Interviewer: The target is protoporphyrinogen oxidase from Euryarchaeota. The site spans helices, loops and an exposed strand edge, and the binder is a nanobody.

Target sequence: MTDTILVAYATRYGSTAEVAEAVGDELRKAGAEVDVQPIDDIQGLSRYQAVIIGSPIYMGKWLPEAQVFVERHQQYLRGIPVAYFAVGLTVAGATPDAIRKAEASMGQVRMLVNPVDIGIFPGRLESSRLSVADRAITKLIRAKTGDFRDWEAVRAWAQALRPKIARA

Starting nanobody: EVQLVESGGGVVQPGGSLRLSCAASGFTVSNAVLYWYRQAAGIERELIASITVDGRTDYVDSVKGRFTISRDNSENTMYLQMNSLRAEDTGLYYCAAFLAVSRGAFFYYWGQGTLVTVSS

A model of the two together, with the target as the first chain:
Amino acid sequence: MTDTILVAYATRYGSTAEVAEAVGDELRKAGAEVDVQPIDDIQGLSRYQAVIIGSPIYMGKWLPEAQVFVERHQQYLRGIPVAYFAVGLTVAGATPDAIRKAEASMGQVRMLVNPVDIGIFPGRLESSRLSVADRAITKLIRAKTGDFRDWEAVRAWAQALRPKIARA
Amino acid sequence: EVQLVESGGGVVQPGGSLRLSCAASGFTVSNAVLYWYRQAAGIERELIASITVDGRTDYVDSVKGRFTISRDNSENTMYLQMNSLRAEDTGLYYCAAFLAVSRGAFFYYWGQGTLVTVSS
Repeated sequence: MTDTILVAYATRYGSTAEVAEAVGDELRKAGAEVDVQPIDDIQGLSRYQAVIIGSPIYMGKWLPEAQVFVERHQQYLRGIPVAYFAVGLTVAGATPDAIRKAEASMGQVRMLVNPVDIGIFPGRLESSRLSVADRAITKLIRAKTGDFRDWEAVRAWAQALRPKIARA
Repeated sequence: EVQLVESGGGVVQPGGSLRLSCAASGFTVSNAVLYWYRQAAGIERELIASITVDGRTDYVDSVKGRFTISRDNSENTMYLQMNSLRAEDTGLYYCAAFLAVSRGAFFYYWGQGTLVTVSS
């Protein structure tokens, strides 16, 4: 009987969903049985032996539905390997402030369930897909549009994650 | 290549002290958030101490006042000073780091762990 892994994600504009699929694909290449599901489609967790949970970062935080998902399921999640990933709106630098903000964005979910790993990745930002409010914020912070996703980093993270979530 | 190597674990009596070291290579400790975790037999790893890029420290309640996290930028090493050790402090102690690996990508890295046993 093979272990089944869930990659659960929240997404607003699709970038996080595409990262979740890439993570799932790498785990499948490593021999895992993987379901990749949006959080709203998930009915229960009892069939999964490991869970990877992803969200975009808006205003320094995960989407509320991803935080609520972790909170609602925390009893089960604490009994299995859990990993988190997050997708930023833009490319963050490597400055001390960028590192602090990236680390802080995971704080609430880490306090609920302690993960075996965390990865944070740059995302895609297209103005035609944004709400009016998100467009205003993007302009205020002078964010560049484009697809900044680093697929090699995503795949490397997933490859390194595999042994941490495998049954011993 | 990023590596973290813990040392300084051992056997100590209750009330004793140990200093753990975490030697870093492949990054500068001042450019990362650094952590100590511990794992007792049969339970999940727990975060016990952290130090931010700007030097702010935080501790879980069970170790506050007894443990001190610090770093030495010239040695590229992080430390955990553990005083007034108790039996419940027994476990495998891991250092960890959170740092930028490329533009907008941030990963955690883990050491292999060093064993601390507190027994009479």

How do they meet?

Designer: All structures and binding effects here are computed, not measured in a laboratory. Numbering is sequential along each chain. The nanobody's CDR1 and CDR2 loops face the helix carrying target R100 and E103, while CDR3 runs along target I118 to F121. Each mutant is compared with the template, the best design so far.

Interviewer: What does A105M do?

Designer: It is expected to help, and becomes the template. This CDR3 alanine only grazes the target, whereas methionine rests against target F121, P122, D150 and A153. Filling that space probably outweighs the lost hydrogen bond between binder S102 and target D150.

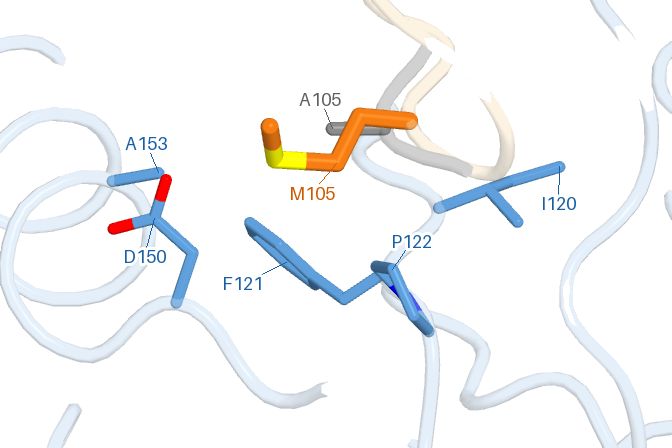
A105M, with the old side chain gray, the new one orange, and target F121, P122, D150 and A153 blue. These views use one predicted model apiece and draw its polar contacts as dashes; the text counts only contacts that most of the models share.

Interviewer: What about V33N, M105A and Y108F?

Designer: Predicted affinity is lower, so the template stays. In CDR1, N33 hydrogen-bonds to target E103, where valine packs. In CDR3, alanine gives up methionine's packing, and F108 lacks the hydroxyl that bonds to target R110. Undoing the previous gain plausibly contributes.

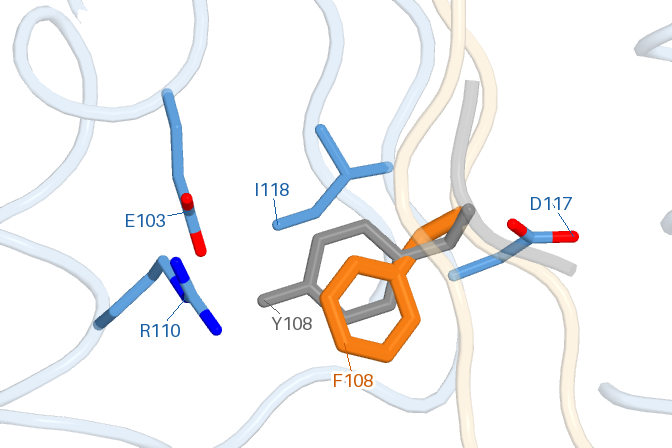
Y108F beside target E103, R110 and I118.

Interviewer: And G104R with F107L?

Designer: That mutant is predicted to bind far worse. In the template, G104 makes a backbone hydrogen bond with target A92, and F107 lies against target G119, F121 and W157. The mutant cannot be placed reliably, so crowding by arginine and loss of aromatic packing are only possibilities.

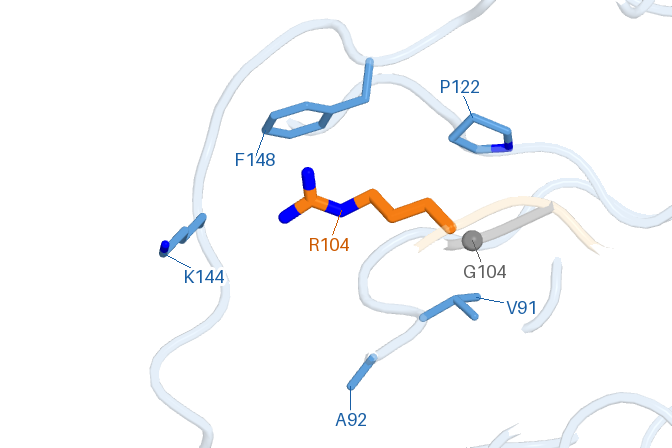
G104R near target V91, A92 and P122.

Interviewer: How does G104F fare with Y108N?

Designer: It is much less likely to bind, by the model, and its position is uncertain. A ring may not fit where glycine approaches target A92, and asparagine is probably too short to replace tyrosine against target R110 and I118.

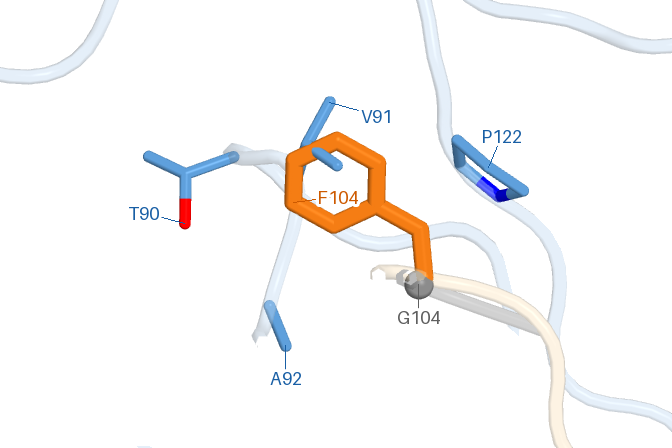
G104F overlaid on the template's pose, near target T90, V91 and A92.

Interviewer: Suppose we combine N31W, V53W and G104Y?

Designer: These are expected to hurt badly, and no dependable pose emerges. N31 in CDR1 skims target P96 and I99, V53 in CDR2 packs against them, and G104 bonds to target A92. All three become large aromatics, so crowding is plausible at any of them.

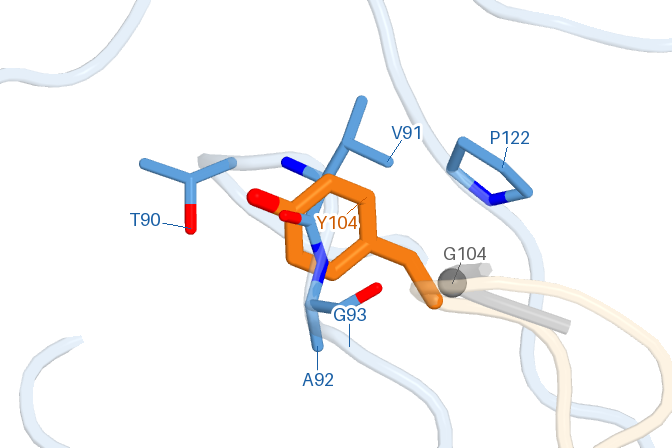
G104Y overlaid on the template's pose, near target V91, A92 and G93.

Interviewer: What happens with F98K alone?

Designer: Predicted affinity is far lower. F98, in CDR3, nestles among target I99, A102, E103 and I120. The lysine mutant has no clear placement, but I infer that this largely nonpolar pocket suits a ring better than a charge, despite the nearby glutamate.

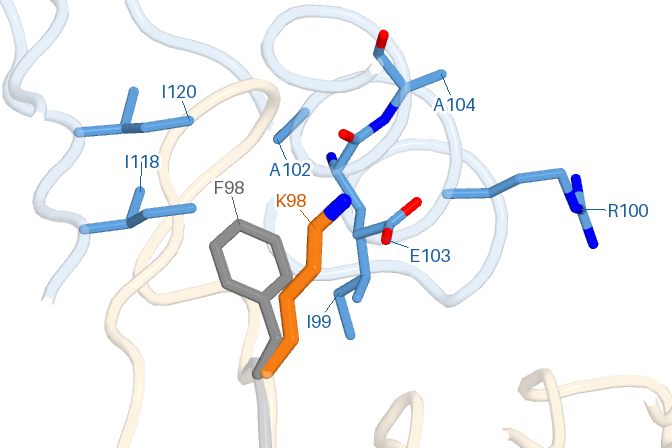
F98K overlaid on the template's pose, among target I99, A102, E103 and I120.

Interviewer: And F107R with Y108F?

Designer: The pair is predicted to bind better, and both changes carry forward. R107 gives up packing with target G119 and F121, but stays against target W157 and forms a salt bridge with target D117. That may outweigh repulsion from nearby target K164. F108 packs against target R110 instead of hydrogen-bonding to it, and still touches target I118. The salt bridge is an attractive explanation, though neither change appears alone.

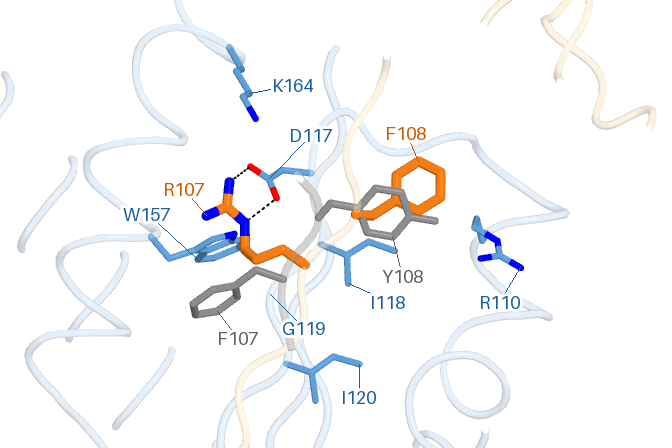
F107R and Y108F with target R110, D117, I118, W157 and K164.

Interviewer: What about F108R next door?

Designer: It is expected to hurt greatly. Phenylalanine lies against target R110 and I118, so arginine would put a positive charge beside another and over a hydrophobic side chain. Without a trustworthy pose, that remains an inference.

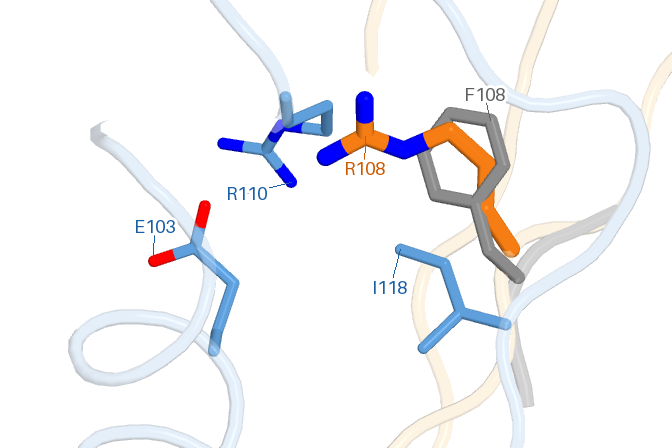
F108R overlaid on the template's pose, beside target E103, R110 and I118.

Interviewer: How do G104S, M105L and F106V do together?

Designer: Predicted affinity is higher, making this the template. Position 104 trades its backbone bond with target A92 for packing against target P122 and D150, plus a hydrogen bond to that aspartate. L105 keeps target F121 and exchanges target A153 for G119 and W157. V106 covers less of the helix than phenylalanine, but retains target A102 and the backbone bond to target I120. The loop seems to settle differently, and no single change can take the credit.

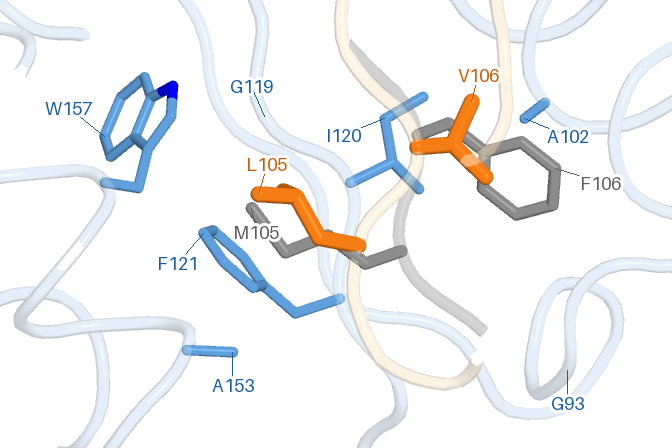
F106V and M105L with target A102, G119, I120, F121 and W157.

Interviewer: What comes of T52N, S104G and L105A?

Designer: By the model, this mutant is far less likely to bind. In CDR2, N52 reaches target R100, where threonine has no steady contact. But G104 loses target P122 and D150, and A105 keeps only target F121. The CDR3 losses apparently dominate.

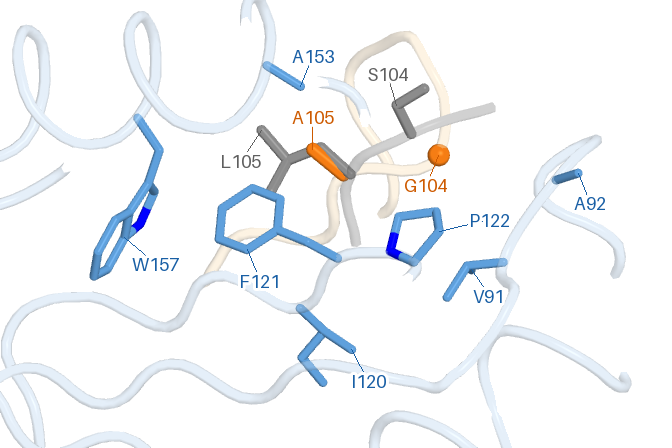
S104G and L105A near target F121, P122 and W157.

Interviewer: And V33K with R107V?

Designer: They are expected to hurt severely, and the binder's placement is unresolved. Valine cannot keep R107's salt bridge with target D117. Lysine might seem suited to target E103, which V33 touches, but opposite charges need the right geometry. Either change could be responsible.

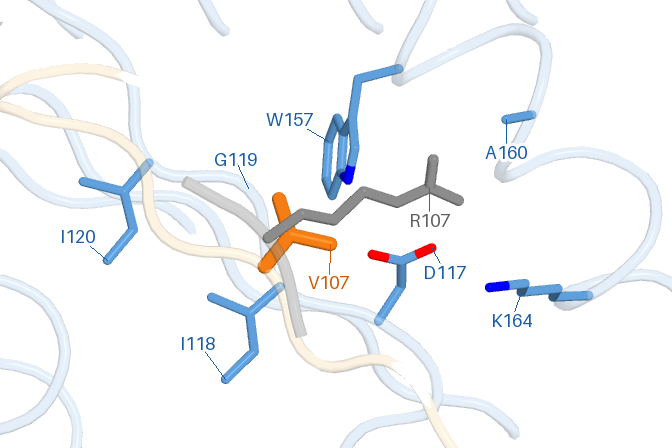
R107V overlaid on the template's pose, near target D117, W157 and K164.

Interviewer: What about S102V and F108M?

Designer: Predicted affinity is much lower. S102 only brushes target A94, while F108 packs against target I118 and bonds to its backbone. Flexible methionine may support that pairing less well, but there is no reliable structure to settle the cause.

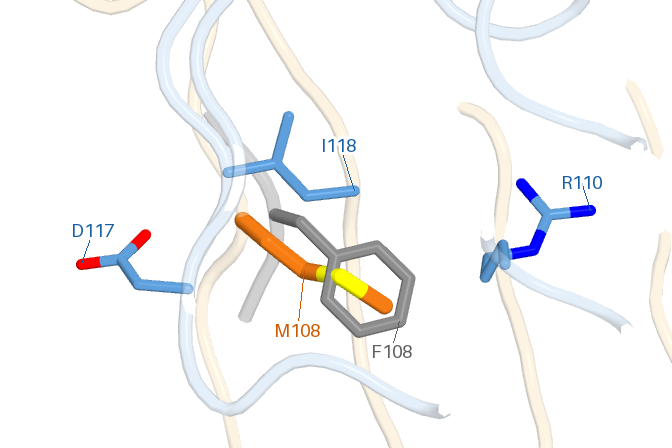
F108M beside target R110, D117 and I118.

Interviewer: Suppose the changes are A100E, S104G and V106F?

Designer: The mutant is predicted to bind much worse, with no convincing pose. Glutamate brings a charge where A100 meets nonpolar target A94 and I99, and glycine removes serine's hydroxyl beside target D150. Phenylalanine adds bulk by target A102. Earlier templates contain G104 and F106, which casts suspicion on E100, though their neighbors now differ.

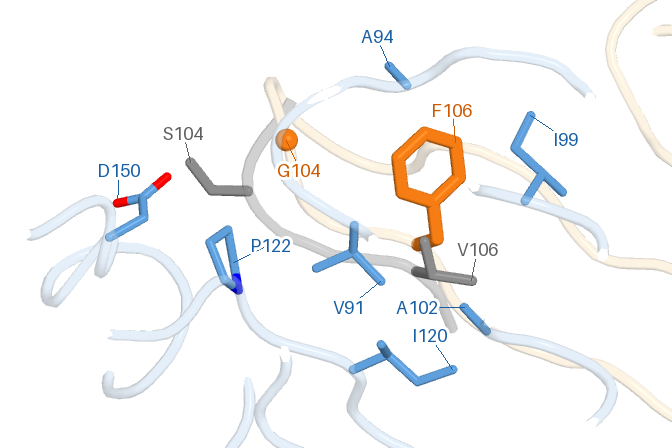
V106F and S104G with target I99, A102, I120, P122 and D150.

Interviewer: How about F98Y with S104T?

Designer: These are expected to hurt a great deal. Y98 gains a hydrogen bond to target R110 but loses phenylalanine's contact with target I120. T104 keeps serine's contacts with target P122 and D150. The ring may sit less well, but the contacts don't explain so large a drop.

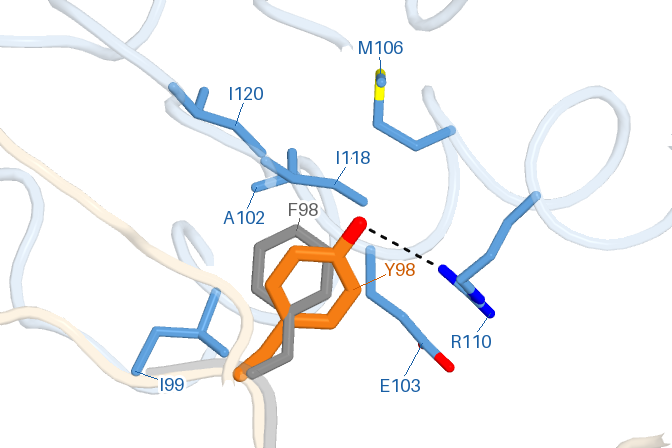
F98Y among target E103, R110, I118 and I120.

Interviewer: And S104G, L105A and F108L?

Designer: That combination is far less likely to bind, by the model. Glycine loses target P122 and D150, and alanine loses target G119 and W157. L108 still touches target I118, but without the backbone bond. A new salt bridge from binder R103 to target D150 apparently cannot compensate.

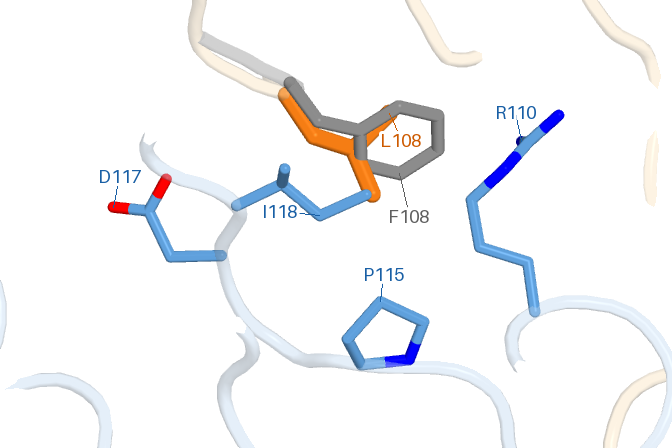
F108L beside target R110, D117 and I118.

Interviewer: What do N31V and F98I do?

Designer: Predicted affinity is far lower. Position 31 hardly reaches target I99 either way. I98 keeps target E103 but loses target I118 and I120, and binder F108 loses its backbone bond to target I118. This suggests the ring at 98 helps seat CDR3 against the strand.

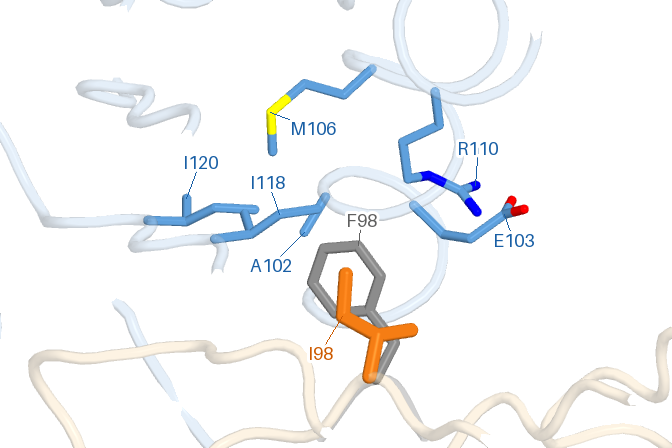
F98I among target E103, I118 and I120.

Interviewer: Which design ranks best overall?

Designer: The one carrying G104S, A105L, F106V, F107R and Y108F relative to the start. It is predicted to bind far better than the starting nanobody, with moderate confidence in the modelled interface.

Its sequence is: EVQLVESGGGVVQPGGSLRLSCAASGFTVSNAVLYWYRQAAGIERELIASITVDGRTDYVDSVKGRFTISRDNSENTMYLQMNSLRAEDTGLYYCAAFLAVSRSLVRFYWGQGTLVTVSS

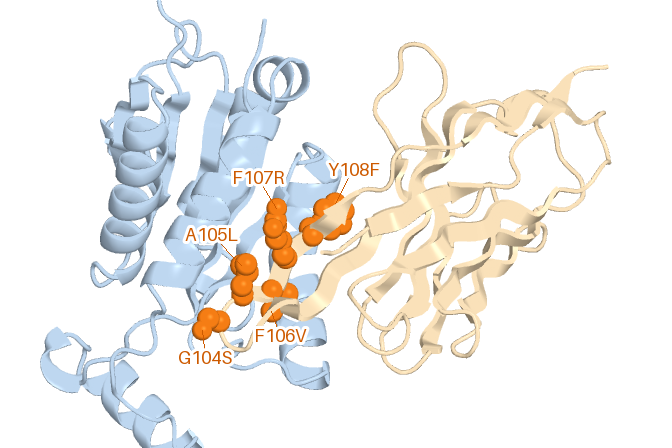
The final complex, with the target pale blue, the binder pale orange and side chains that differ from the start as orange spheres.

Interviewer: So what does this target want from a binder?

Designer: The predictions favor a CDR3 paired with the target's strand, through backbone bonds from binder 106 to target I120 and binder 108 to target I118. They favor phenylalanine at 98 and 108, a small serine at 104 beside target D150, and a substantial hydrophobic side chain at 105 over target F121. In that setting, valine suffices at 106, and arginine at 107 reaches target D117. Along the helix, binder Y35 and D54 meet target E103 and R100, although no mutant tests them.

The predictions most directly disfavor positive charge at 98 or 108. With less certainty, because the changes come in groups, they also disfavor bulk at 104, glutamate at 100, and trimming the side chains at 105 or 107.